# Side chains of a minibinder facing an AraC/XylS-type domain

The target was a bacterial protein containing an AraC/XylS-type helix-turn-helix domain: MPMQHAVIGALPGGKLRRVMAYIQSNLHRELRLAELSAVVHMSPYHFARLFKRATGVSPYRFVVHRRMDASIALLTTSTSSISSIARAVGFKTASHFATTFRRLTGVTPSAYQAGRAGVANSRAATSSARHSA

The starting binder had 82 residues: ESEEEDKEDYIEMLFEELIDRGITRLDEAAEEGVDEVLEELEEELKRRLKEALGDDIDDEEVERALRRFKRRFYREVRRFRQ

This is the structural model for those sequences.
């Protein structure tokens, strides 16, 4: 029974790619479920269900994860202020960004930026494994 | 069974979105009333549940979701303000 056991109504790959590209291009602003579902011409409920089946996470969690990935890239490659990075990835306040970042990564954005700057500066000299206990 | 899981997943997703919005709003305006923000978020949650689920959610289920939302919102505000 080849394709007969496939999930009927799965989000087609083209629509999935379109909404993921839309999310990536618009991280800097509020992205509501109704807006995302409209990108692919679905009701919010139907979209959320199919999106989760296709990606393993809700659209909201997906957006948050993309924002965190983008913020990590900025924290690693720049000395921009935490406030500037927060706005660039779609948070209205640095405080809320820091709280969310810490919940998901275990450290504050400023500690991450300072540690990555130090790690980046020393990685050329000490790329091997660190001392473990 | 699967439909109830999908409904519950949707409700939880709305919780995450609306709580995030409420925390942001309270953080932007420190003197803004927590209960006023909650009331506005509850109205939006109710509206979005009815719009998305229509006949698949009854008034009792909406009220249970609102009570769950309220408890979670206060918990998250406390955690944020620590």

The site ran from the target's Tyr45, Arg49 and Arg53, past Leu33 and Tyr60, to Lys92, His96 and Thr99. Helix 1 of the binder lay along it, with further contacts from helices 2 and 3. All structures and binding effects here were calculated rather than measured. Each step altered the best binder so far, called the incumbent, and was compared with it.

## Along helix 1

The first step changed binder Thr24 to Ser. The threonine had packed against target Lys92 and hydrogen-bonded to His96. The substitution was predicted to benefit binding, and the variant became the incumbent. Serine only grazed these residues, so lost contacts accompanied the gain. Removing threonine's methyl group may have relieved crowding.

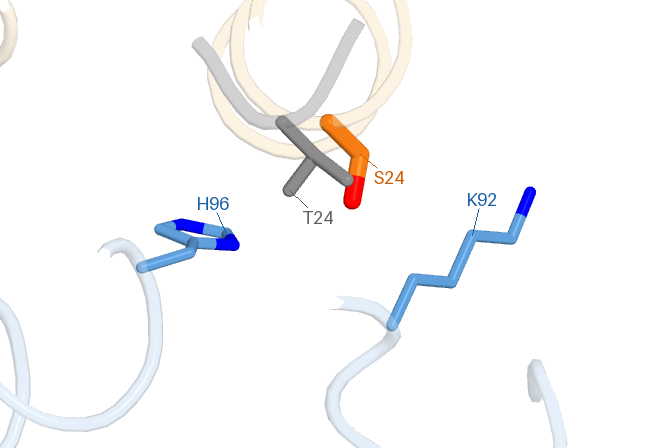
Thr24 to Ser beside target Lys92 and His96, with the old side chain gray, the new one orange and target residues blue. Each close-up shows one of several predicted models, with close polar atoms joined by dashes; the text goes by what most predictions agree on, which may be fewer bonds.

Binder Tyr10, which rested on target Leu33, Tyr45 and Ala48, was next changed to Phe. Computed affinity scarcely moved, and the incumbent stayed. Phenylalanine kept the same partners, suggesting that the ring did the packing and the hydroxyl added little.

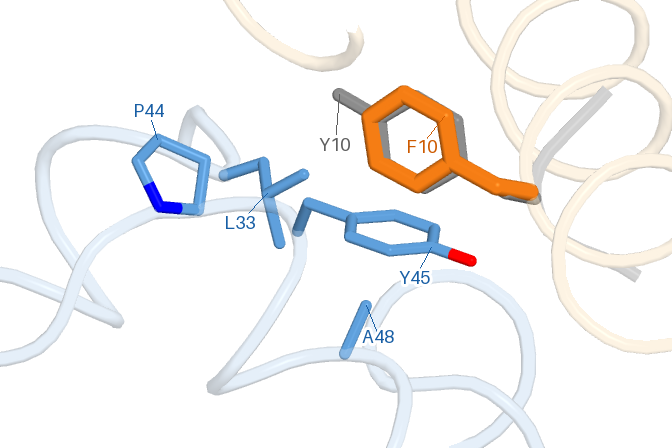
Tyr10 to Phe among target Leu33, Pro44, Tyr45 and Ala48.

Glu17 to Pro and Asp20 to Glu came together. Both original residues met target Tyr60, and Asp20 hydrogen-bonded to it and to His96. The predicted effect was strongly unfavorable, and the pair was dropped. Glu20 kept the His96 bond but lost the one to Tyr60, while binder Asp6 lost its salt bridge to target Arg53. Proline can disrupt a helix and glutamate may have reached too far, but their effects could not be separated.

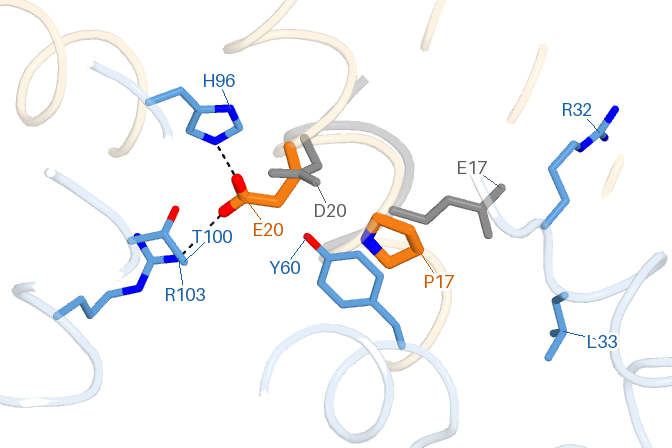
Asp20 to Glu and Glu17 to Pro, near target Leu33, Tyr60 and His96.

Asp6 to Gln removed a binder carboxylate that lay against target Arg49 and paired with Arg53. It was expected to lower affinity and was rejected. Glutamine hydrogen-bonded to Arg49, but a neutral amide was probably a poor replacement for a negative charge among arginines.

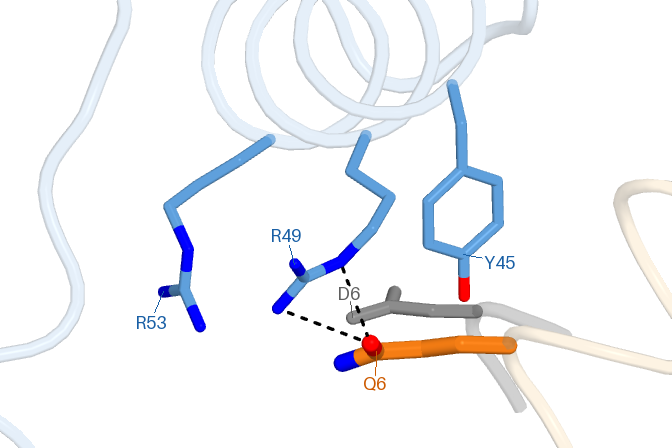
Asp6 to Gln beside target Tyr45, Arg49 and Arg53.

## Around Tyr45, the binder's loop and helix 3

In helix 2, binder Leu53 packed against target Tyr45 and was changed to Val. The variant's predicted affinity sank far below the incumbent's. Valine hardly reached the ring, so leucine's longer nonpolar side chain seemed necessary to cover it.

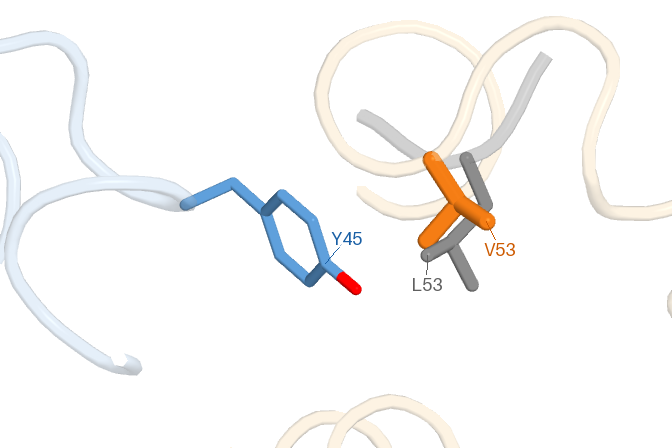
Leu53 to Val opposite target Tyr45.

Ala29 to Asn altered a binder loop residue with no lasting target contact. It was judged likely to benefit binding and was carried forward. Asparagine also stayed clear of the target, and binder Asp20 lost its hydrogen bond to His96. The contacts did not explain the gain.

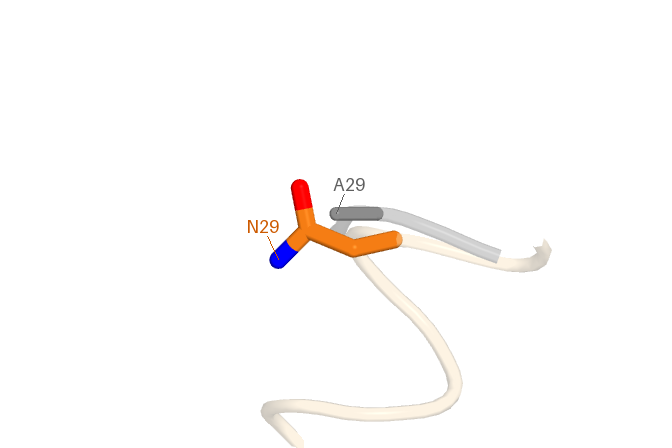
Ala29 to Asn, with no target residue near enough to be drawn.

Binder Ala52, which only brushed target Tyr45, was changed to Gly. Modelled affinity stayed about level, so the incumbent was kept. Glycine remained at the fringe, where a methyl group apparently mattered little.

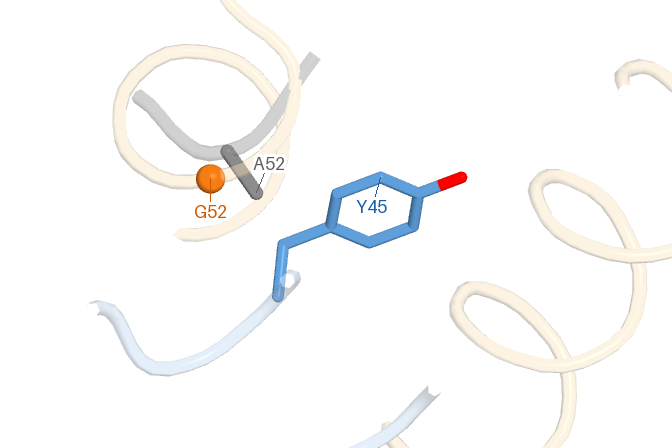
Ala52 to Gly near target Tyr45.

The next step combined Met13 to Leu with Leu53 to Lys. Methionine had touched target Leu33, Ala48, Ser58, Pro59 and Tyr60, while leucine covered Tyr45. The computed effect was highly unfavorable, and no reliable binding arrangement emerged. Putting a charge at the leucine's nonpolar contact was a plausible cause, though the change at 13 could also have contributed.

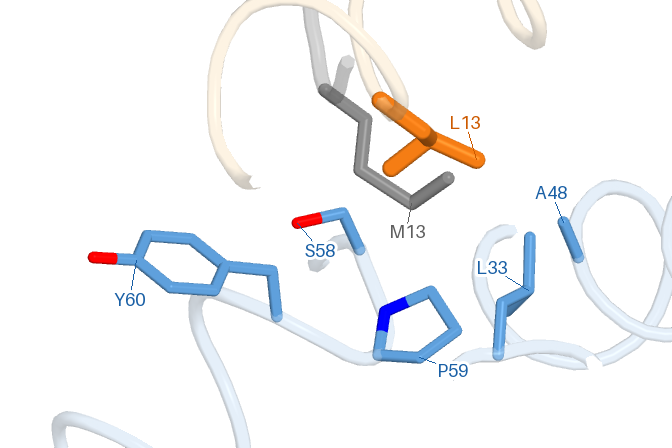
Met13 to Leu facing target Leu33, Ala48, Ser58, Pro59 and Tyr60.

In helix 3, binder Phe80 lay on target Ser95, His96 and Thr99. Phe80 to Tyr was expected to weaken binding and was not kept. Tyrosine held His96 and Thr99 but lost Ser95. Although binder Asp20 regained its His96 bond, the added hydroxyl may have prevented the ring from seating as well.

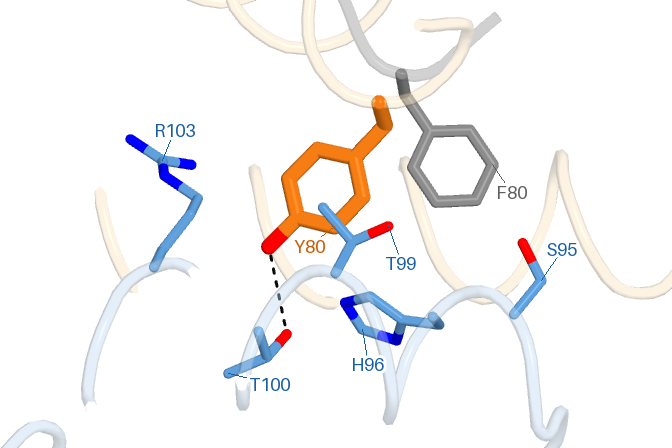
Phe80 to Tyr near target Ser95, His96 and Thr99.

## The face from Arg49 to His96

Met13 to Gly was paired with Asp27 to Ser. The methionine filled the space between target Leu33 and Tyr60, and the aspartate hydrogen-bonded to Thr93 and Ser95. Predicted affinity rose above the incumbent's, and both substitutions were adopted. Glycine barely met Tyr60, while serine kept the Thr93 bond. Elsewhere, binder Glu16 gained a hydrogen bond to target Ser58, Asp20 one to His96, and Glu28 a salt bridge to Lys92. Smaller side chains may have let the helix settle differently, but neither could be credited alone.

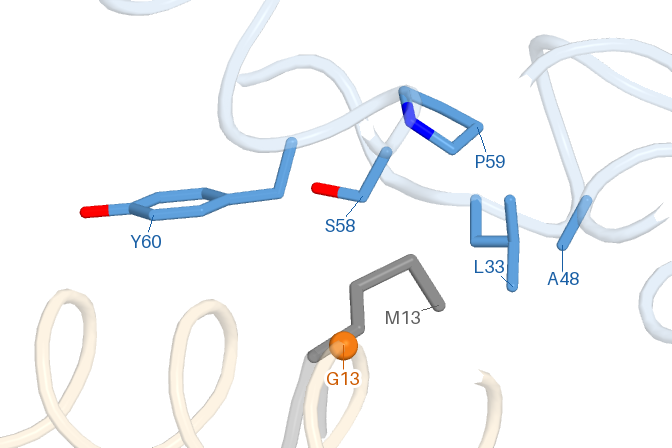
Met13 to Gly facing target Leu33, Ala48, Ser58, Pro59 and Tyr60.

Asp6 to Ser and Arg21 to Glu altered the binder residues paired with target Arg53 and Glu30, respectively. Arg21 also sat near the like-charged target Arg32. The combination was predicted to be severely detrimental and was discarded. Ser6 lay against Tyr45, Glu21 faced the negative Glu30, and neighboring contacts shifted. Losing charge complementarity at both places was the likely cost.

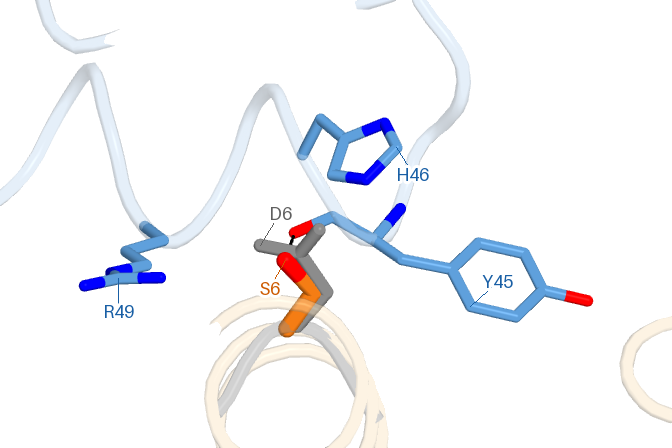
Asp6 to Ser near target Tyr45, His46 and Arg49, with the old binder superimposed on the new pose.

Binder Ser24, in slight contact with target Lys92 and His96, was then changed to Arg. Computed affinity moved sharply downward, and the model found no dependable pose. A long, positive side chain probably fitted badly in a tight space beside a lysine.

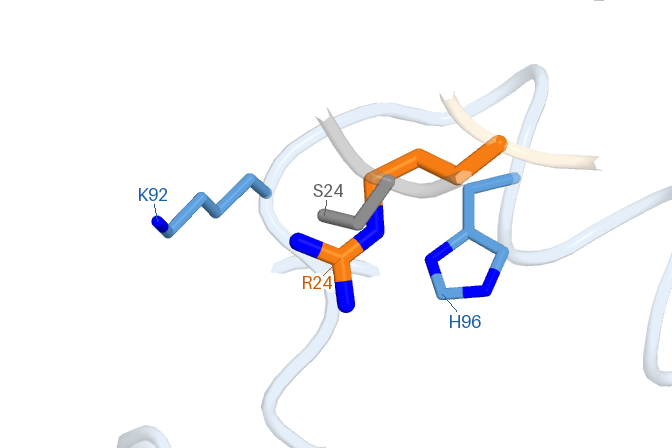
Ser24 to Arg beside target Lys92 and His96.

Glu16 to Ile replaced a binder residue that hydrogen-bonded to target Ser58, packed on Tyr60 and formed a salt bridge with Arg61. The modelled effect was very unfavorable. Isoleucine scarcely touched any of them, and binder Glu28 lost its bridge to Lys92. This position appeared to need glutamate's reach and charge.

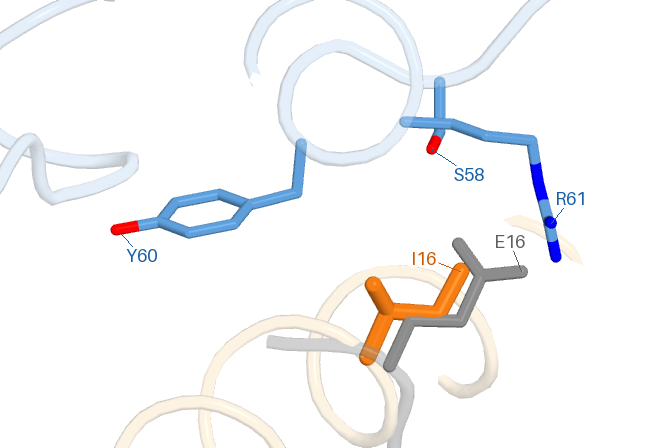
Glu16 to Ile opposite target Ser58, Tyr60 and Arg61.

Glu17 to Phe and Phe80 to Asn changed the binder's contacts with target Tyr60 and with the surface around His96. Together they were expected to lower affinity greatly, and no convincing complex was obtained. Added bulk at 17, loss of the ring at 80, or both may have been responsible.

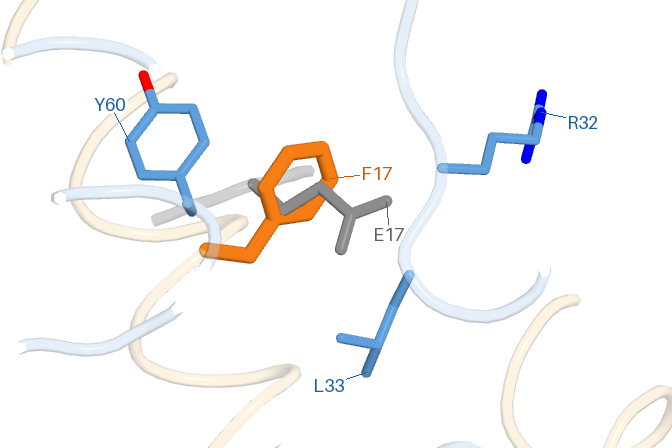
Glu17 to Phe near target Arg32, Leu33 and Tyr60.

Glu3 to Asp was combined with Ser24 to Thr. Binder Glu3 had grazed target Tyr45, and Ser24 had grazed Lys92 and His96. Predicted affinity fell far below the incumbent's. Asp3 made no steady contact, while threonine recovered its Lys92 packing and His96 hydrogen bond, and binder Phe80 lost Thr99. This agreed with the earlier preference for serine, although Asp3 may have shared the cost.

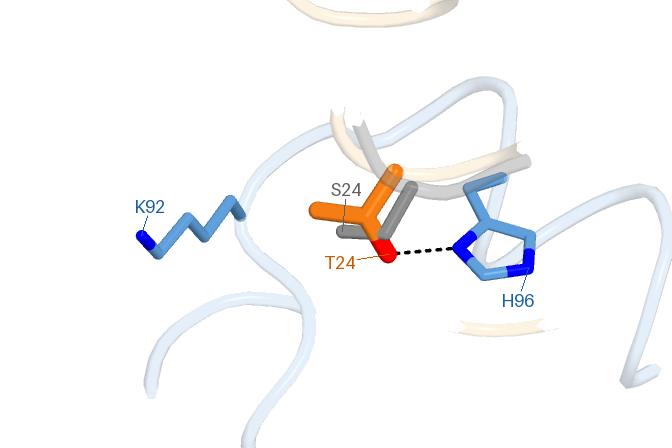
Ser24 to Thr beside target Lys92 and His96.

## The target's aromatic side chains

Binder Leu53, still resting on target Tyr45, was changed to Gln. The substitution was predicted to be highly detrimental. Glutamine did reach the ring, but binder Asp6 and Lys7 now lay against it too, and Tyr10 exchanged target Ala48 for Pro44. Taken with the valine result, this suggested that position 53 needed both length and nonpolar character.

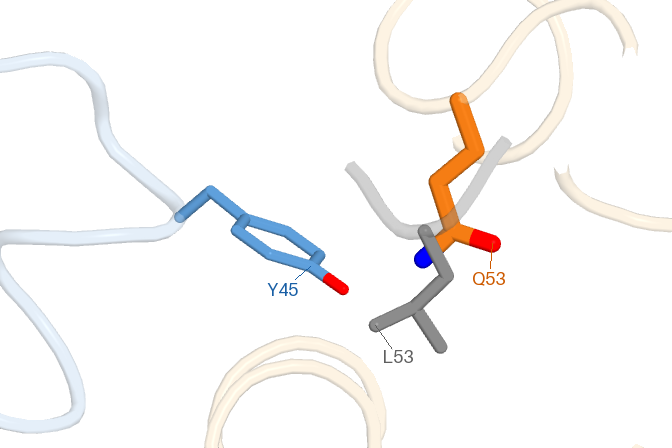
Leu53 to Gln against target Tyr45.

Asp20 to Val and Phe80 to Met followed. The aspartate had hydrogen-bonded to target Tyr60 and His96, and the phenylalanine had covered Ser95, His96 and Thr99. Modelled affinity dropped steeply, with no trustworthy pose. Valine could not supply those hydrogen bonds and methionine lacked a flat ring, so either might have undermined the His96 region.

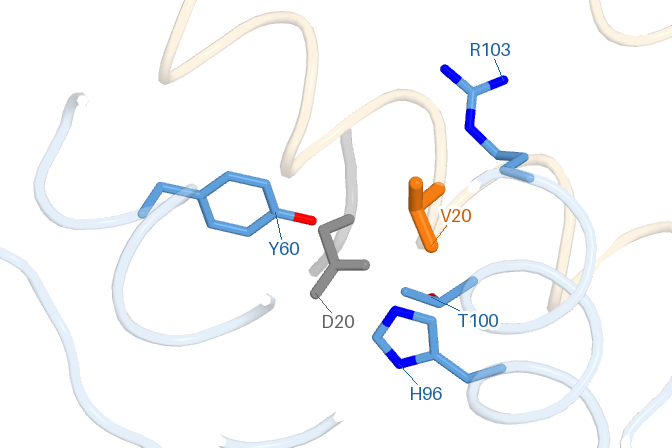
Asp20 to Val near target Tyr60, His96, Thr100 and Arg103.

Tyr10 to Arg came with Glu17 to Met. These binder residues had packed on the target's Leu33, Tyr45 and Ala48 patch and on Tyr60, respectively. The predicted effect was again strongly unfavorable, and the binder could not be placed with confidence. Arginine probably suited the largely nonpolar patch poorly, though methionine's part remained unknown.

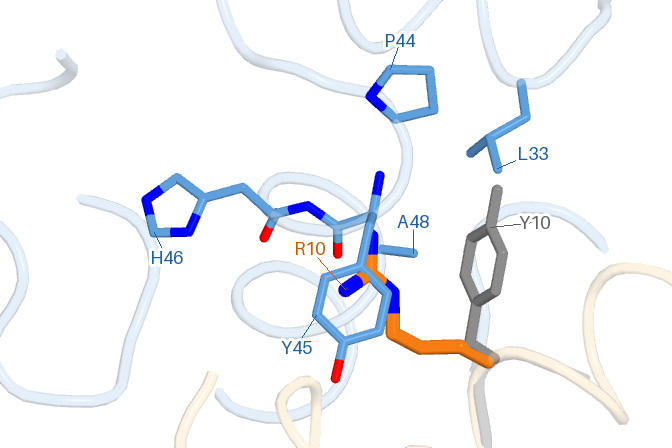
Tyr10 to Arg near target Leu33, Tyr45 and Ala48, with the variant superimposed on the earlier design's pose.

Tyr10 to Phe was then paired with Arg48 to Leu. The tyrosine lay on the same patch, and binder Arg48 just touched target Leu33. The pair was expected to raise affinity and became the incumbent. Phe10 kept the ring's contacts, whereas Leu48 had no steady target contact. Binder Glu17 gained a hydrogen bond to the backbone of target Leu33, and Glu16 lost its bond to Ser58. The earlier neutral prediction for Phe10 hinted at a role for Leu48, but the background had since changed, leaving the credit uncertain.

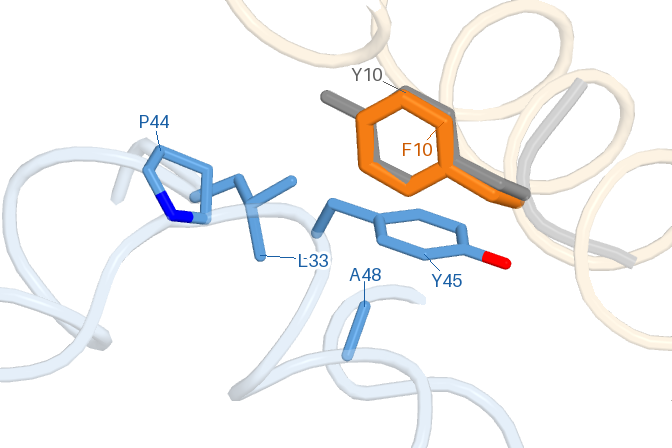
Tyr10 to Phe among target Leu33, Pro44, Tyr45 and Ala48.

## The whole interface

The best design carried Tyr10 to Phe, Met13 to Gly, Thr24 to Ser, Asp27 to Ser, Ala29 to Asn and Arg48 to Leu. It was predicted to bind far better than the starting design, through a confidently modelled interface.

Its sequence was: ESEEEDKEDFIEGLFEELIDRGISRLSENAEEGVDEVLEELEEELKRLLKEALGDDIDDEEVERALRRFKRRFYREVRRFRQ

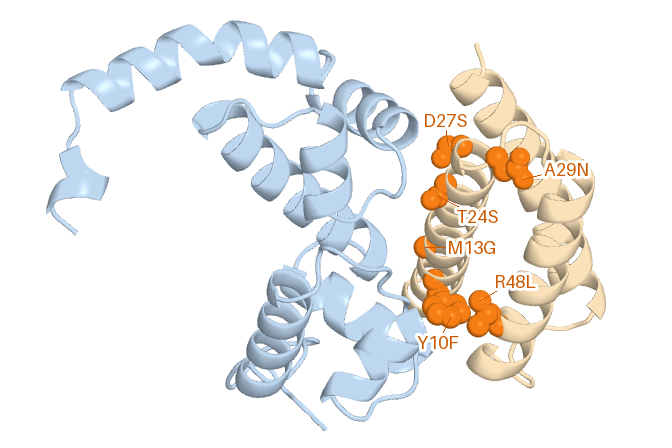
The final complex, with the target pale blue, the binder pale orange and side chains that differ from the start as orange spheres.

The predictions favored nonpolar cover around target Tyr45, supplied by an aromatic ring at binder position 10 and leucine at 53. Beside target His96, they favored phenylalanine at 80 and a small serine at 24. Binder Asp6 and Glu16 matched the target's arginines at 49, 53 and 61. Binder Asp20, bonded to target Tyr60 and His96, Glu17, against Tyr60, and Arg21, paired with Glu30, also seemed worth keeping, though they were only changed alongside other residues. Gly13 with Ser27, Asn29, and Leu48 with Phe10 were favored for less certain reasons.

The predictions argued against neutralizing binder positions 6 or 16, putting a shorter or polar residue at 53, adding a hydroxyl at 80, or enlarging 24. They rewarded well-matched charge and shape more consistently than additional contacts.